# Designing a minibinder against a bacterial four-helix bundle

The target is a four-helix bundle protein, or possibly one domain of it, from Sorangiineae bacterium MSr11367. The binding site lay mainly along its last helix, with contributions from neighboring helices and both ends of the chain.

Target sequence: MQANPTHRPSGFHVLELAIQAIELLRPTVAHIRRCDRDLGEQLRRALSSVALNIAEGDRSQGGHRIARFSTAAGSNGESRAALRVAVAWGYVHTHEIEAGEALLNRVAAMLHRLGALR

Starting binder, 69 residues: MSEEERRLRGKLAVIEESKAEFEDYIAAASPDDPDYESRLRFYRENLAQDIASIRRLREVIAEERARSA

The predicted pose of the binder on its target:
Amino acid sequence: MQANPTHRPSGFHVLELAIQAIELLRPTVAHIRRCDRDLGEQLRRALSSVALNIAEGDRSQGGHRIARFSTAAGSNGESRAALRVAVAWGYVHTHEIEAGEALLNRVAAMLHRLGALR
Amino acid sequence: MSEEERRLRGKLAVIEESKAEFEDYIAAASPDDPDYESRLRFYRENLAQDIASIRRLREVIAEERARSA
């Protein structure tokens, strides 16, 4: 499934990775919610926003497409920040978030190649 | 193998795939890309993060193996 690094990623593939990140992080999000309900809900909404905006951008063209992918990239950054905040508060250990971060970082790289942040 | 170790090894595999992908992105990056400098910086930062994460997770796995032995 590894795409050739010189080819543009598909919107479906990016969505697939965003969903995989949610699935991987589900128990971590649940635990964070038990420690700090507000942070956990913020994280859950940000992760959902990544996937939903990718799906909408994939169905869009031109400026609307770029805007949706840019919003997804912003929510992706918010998700990564929330995970690090959870580690800083001691709700979870660093090793509990690193695989989810890796997936989200791949999503960020792909979104930028699809035109996000432009 | 304990259930926790199996879970940790699944996470390790995810991070190793990420590392390989960022290595590929760095190798394929072209100076002709108008975003070359910012993309390369991002790829290198993520590769470094993945390397550190792999190291840390291998230690956690080793500890789990010792605990469950």

All structures and binding effects described here were computed by a predictive model, not measured in a laboratory. Each trial mutated the best design so far, initially the starting binder, and was compared with it. Target residues are labeled as such; all others belong to the binder.

## Helix 2 and the edges of the interface

In trial 1, N46I/R56Q was predicted to destabilize the complex severely. On helix 2, N46 had hydrogen-bonded to target N105, and R56 had formed a salt bridge with target E98. Isoleucine cannot supply that hydrogen bond, nor glutamine the charge, but the variant could not be placed reliably enough to separate these effects.

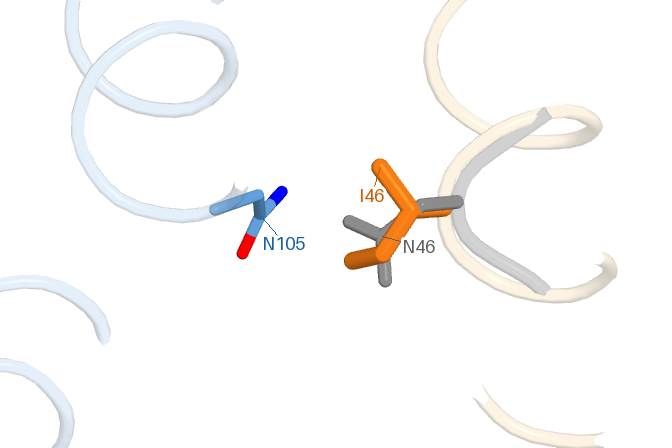
N46I overlaid on the earlier pose near target N105, with the old side chain gray, the new one orange and target residues blue. The close-ups each come from a single predicted structure, whose polar contacts are dashed; the text goes by what most predictions agree on, which may be fewer bonds.

Trial 2, Y43L/V60A, also brought a large predicted destabilization. Y43 had only grazed target A109 and R113, while V60 had rested against target H95. Shrinking both may have left gaps along helix 2, although the binding arrangement was uncertain.

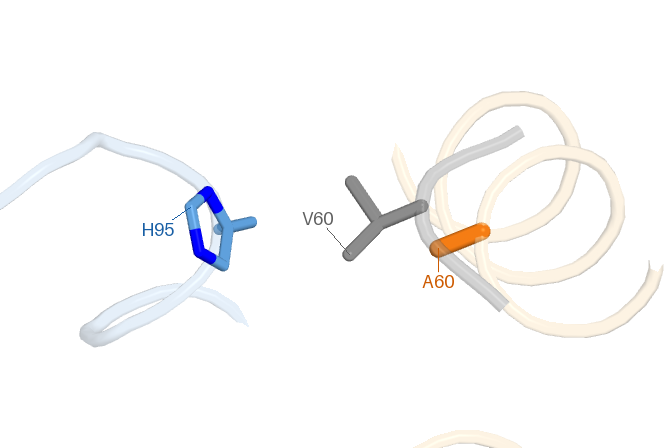
V60A beside target H95.

Y25F/L57R, in trial 3, was predicted to destabilize the complex greatly. Position 25, on helix 1, lost its hydroxyl and moved from target P5 to target A109 and R113. R57, like the leucine before it, made only marginal contact. The binder shifted, losing the Q49 hydrogen bond to target N105 and the V60 contact with target H95.

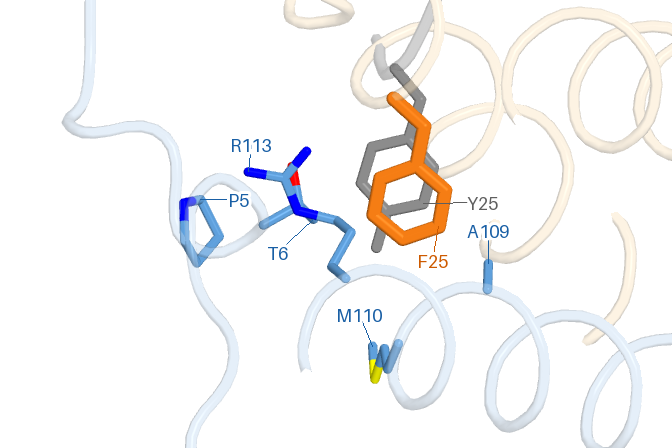
Y25F with target P5, A109 and R113.

Trial 4 introduced D35V/S53K, which was predicted to destabilize the complex. Loop position 35 had no stable target contact in either form. K53 gained a salt bridge to target E101 but gave up the serine's hydrogen bond to target E98, while Y25 and R39 lost contacts. The new charge pair apparently did not offset the other changes.

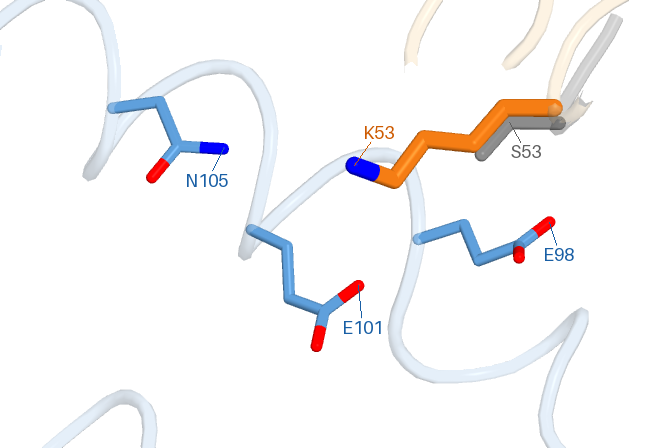
S53K among target E98, E101 and N105.

## Helix 1 and the middle of the interface

A large destabilization was predicted for E17K/D24N in trial 5, which yielded no dependable pose. E17 had formed a salt bridge with target R106, and D24 had lain against target P5. A lysine facing that arginine would plausibly replace attraction with repulsion.

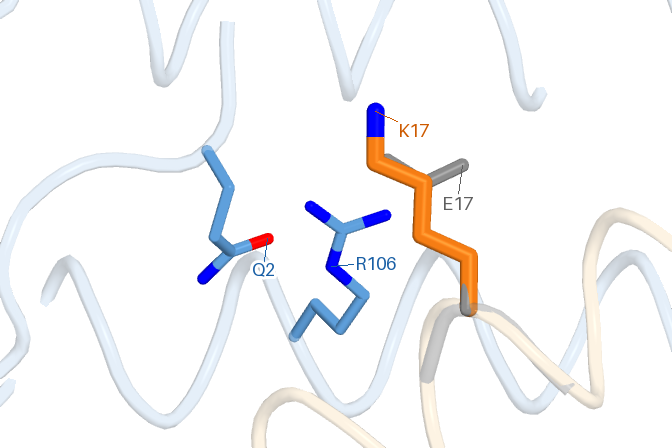
E17K overlaid on the earlier pose, with target Q2 and R106.

In trial 6, V14I/S38Q was predicted to stabilize the complex and became the best design so far. I14 kept the valine's contacts with target A99 and L103 and reached target L24, which K11 now touched too. Position 38, on helix 2, remained peripheral, brushing target H112 and now R118. Fuller packing of the hydrophobic patch is a likely explanation, though neither mutation was tested alone.

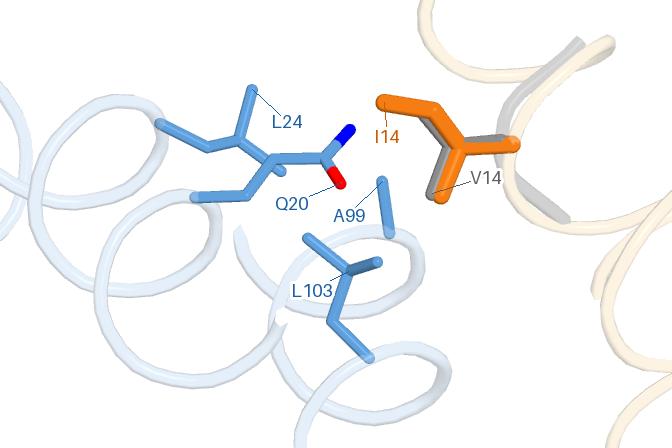
V14I with target Q20, L24, A99 and L103.

Trial 7, S18A/N46S, was predicted to destabilize the complex sharply. A18 stayed against target R106 and added target A102, but the shorter S46 lost the hydrogen bond to target N105. R39 also lost its packing against target H112 and R113, so the new contact came with losses elsewhere.

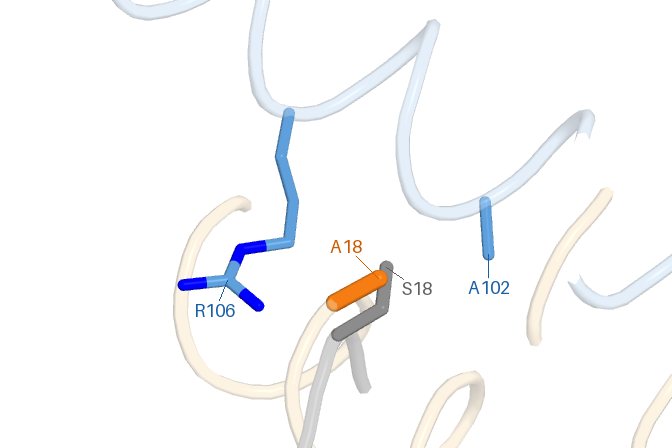
S18A beside target A102 and R106.

S18Y/Y43F followed in trial 8, with severe predicted destabilization and no reliable placement. The small S18 had sat against target R106, where a tyrosine may be too bulky. F43 removed a hydroxyl from a residue that had scarcely contacted the target.

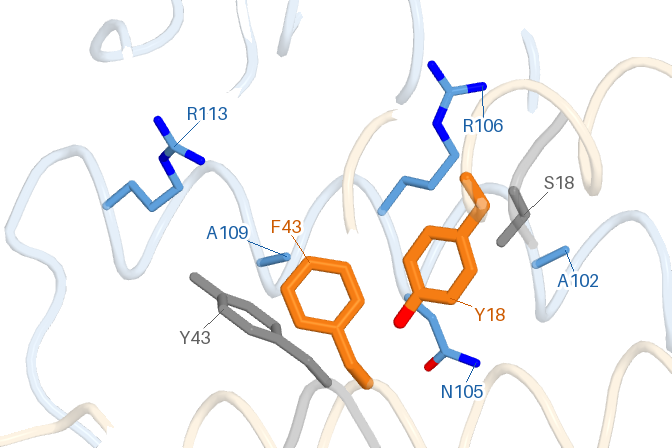
S18Y/Y43F overlaid on the earlier pose, with target A102, R106, A109 and R113.

## The polar stretch of helix 2 and the phenylalanines

In trial 9, D50V/S53T was predicted to destabilize the complex greatly. D50 had lightly touched target A102, and S53 had hydrogen-bonded to target E98. Threonine keeps a hydroxyl, but both replacements are β-branched and may have suited the helix poorly. The pose was too uncertain to tell.

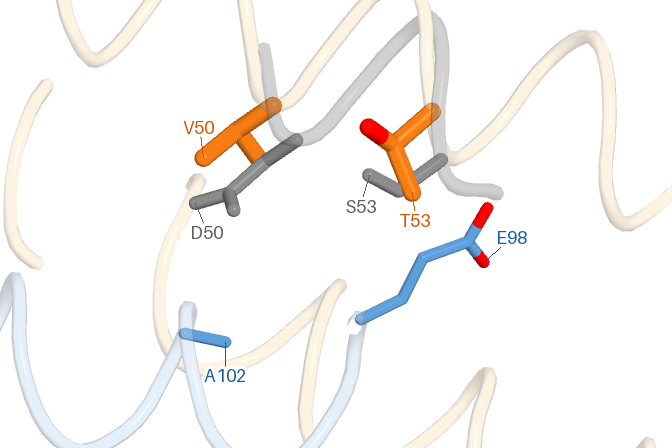
D50V/S53T near target E98 and A102.

Trial 10 combined I15D/F42I, giving a large predicted destabilization and no trustworthy pose. I15 had lain against target E98 and A99, where aspartate would trade nonpolar packing for a charge beside a like charge. F42, on helix 2, had covered target A109, which isoleucine might not reach.

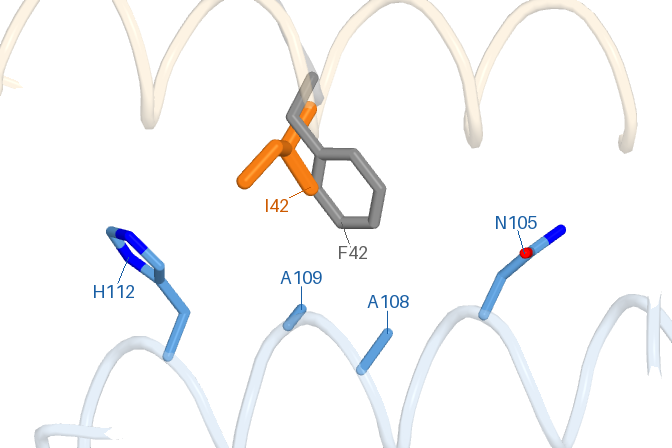
F42I overlaid on the earlier pose, with target N105, A108, A109 and H112.

F22H/N46S, in trial 11, was predicted to destabilize the complex heavily. On helix 1, F22 had spanned target N105, R106 and A109, whereas the smaller, more polar histidine retained only target R106. S46 touched target N105 without hydrogen bonding. Gains at I15, D35 and Q38 apparently could not compensate.

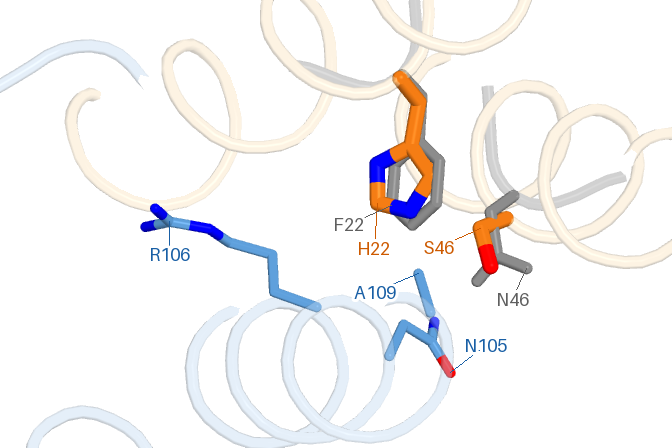
F22H/N46S with target N105, R106 and A109.

## The salt bridges and the hydrophobic patch

For trial 12, E17K/E21G, the predicted destabilization was large. Both salt bridges from helix 1 to target R106 disappeared: K17 only skimmed the arginine, and G21 made no lasting contact. Glycine may also have loosened the helix.

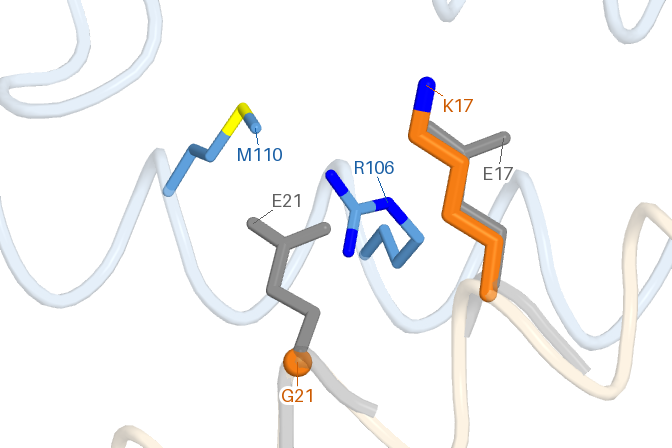
E17K/E21G near target R106 and M110.

Trial 13, S53N/R56N, was predicted to destabilize the complex substantially. N53 touched target E98 but lost the hydrogen bond, as K53 had. R56 had made only glancing contact in the best design so far, and N56 made no steady contact at all. K11, R39 and V60 also lost packing, suggesting a wider disturbance.

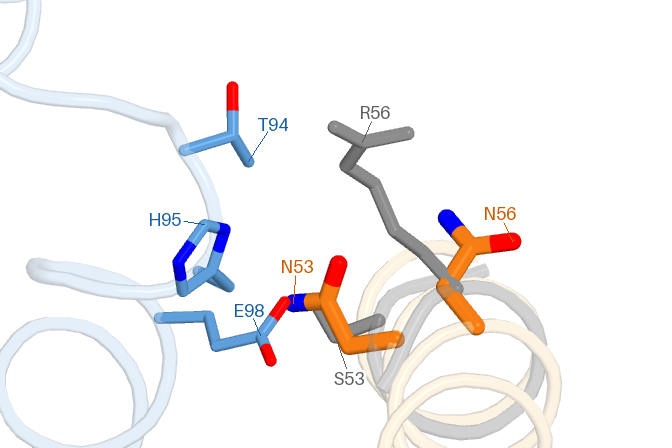
S53N/R56N with target T94, H95 and E98.

In trial 14, E21D/L57M was predicted to leave stability essentially unchanged and was not carried forward. The shorter D21 kept the salt bridge to target R106 but no longer packed against it. M57 settled against target H95, which leucine had only grazed, perhaps balancing the loss.

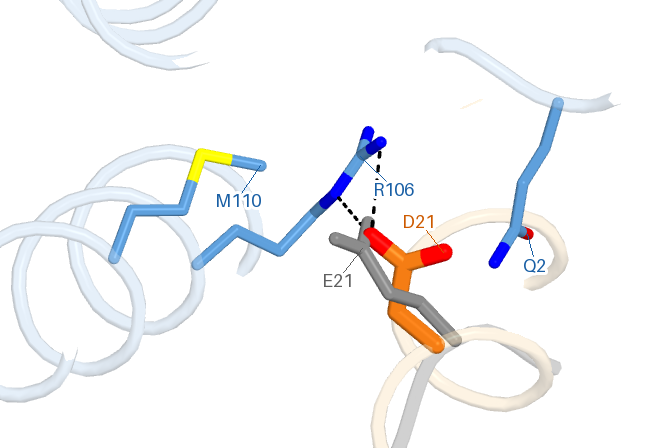
E21D with target R106 and M110.

Trial 15, K11H/N46S, was predicted to stabilize the complex and became the best design so far. H11 contacted target L24 and A99 as lysine had, and its mostly uncharged ring may suit that nonpolar patch better. S46 again lost its hydrogen bond, but F42 gained contact with target N105, Q38 with target R118, and R56 with target E98. The contacts do not fully explain the gain, but the outcome suggested that N46S alone had not caused the setbacks in trials 7 and 11.

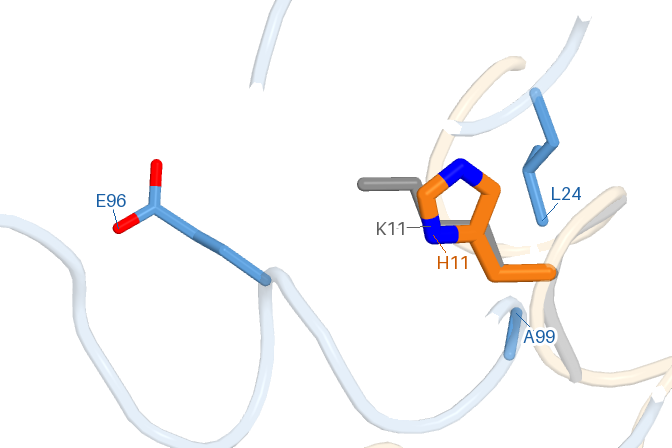
K11H beside target L24, E96 and A99.

I15Y/F22L, in trial 16, was predicted to destabilize the complex severely, leaving the binder's position unresolved. Tyrosine may have crowded target E98 and A99, while leucine probably could not match the phenylalanine's spread across target N105, R106 and A109.

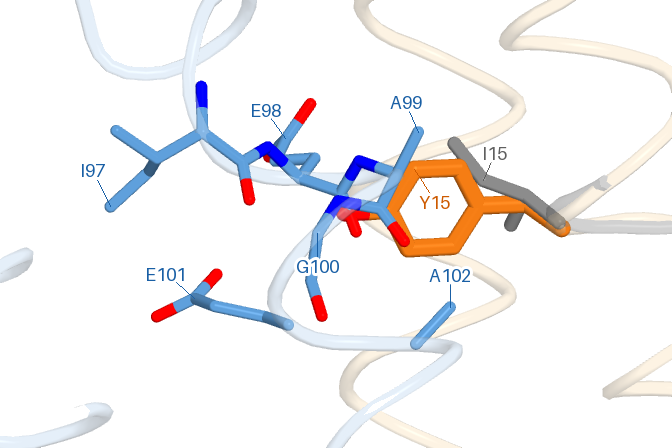
I15Y overlaid on the earlier pose, with target E98, A99 and A102.

In trial 17, E21D/R56T was predicted to destabilize the complex. D21 again preserved its salt bridge, but T56 lost the arginine's packing against target T94 and its salt bridge to target E98. Q38 and V60 lost contacts too. Since E21D had appeared tolerable in trial 14, R56T was the likelier cause.

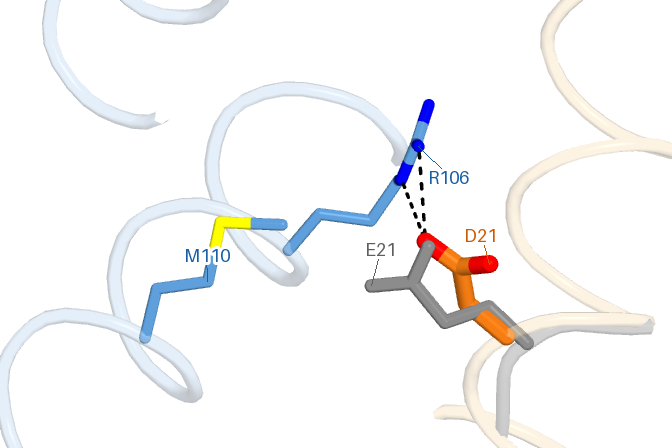
E21D near target R106 and M110.

## The interface as a whole

The best design overall came from trial 15 and carried K11H/V14I/S38Q/N46S. It had a confidently modeled interface and was predicted to form a more stable complex than the starting binder.

Final sequence: MSEEERRLRGHLAIIEESKAEFEDYIAAASPDDPDYEQRLRFYRESLAQDIASIRRLREVIAEERARSA

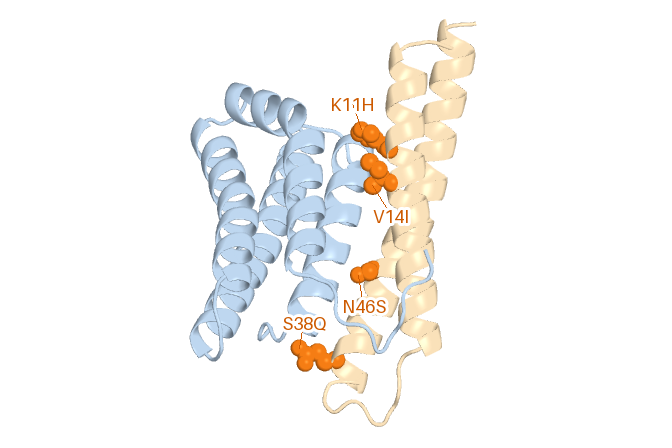
The final complex, with the target pale blue, the binder pale orange and the mutated side chains as orange spheres.

Because the mutations came in pairs, preferences at single positions remain inferences. The predictions favor close packing over target L24, A99 and L103, supplied by H11, I14 and I15, and phenylalanines at 22 and 42 around target A109. They favor acidic residues at 17 and 21 facing target R106, with a small serine at 18. On helix 2, they favor Q49 hydrogen-bonding to target E101 and N105, S53 and R56 engaging target E98, and V60 against target H95. The hydrogen bond from position 46 appeared dispensable.

The predictions argue against a positive charge at 17, a bulky ring at 18, an acid or tyrosine at 15, smaller replacements for either phenylalanine, and changes that break the polar contacts with target E98.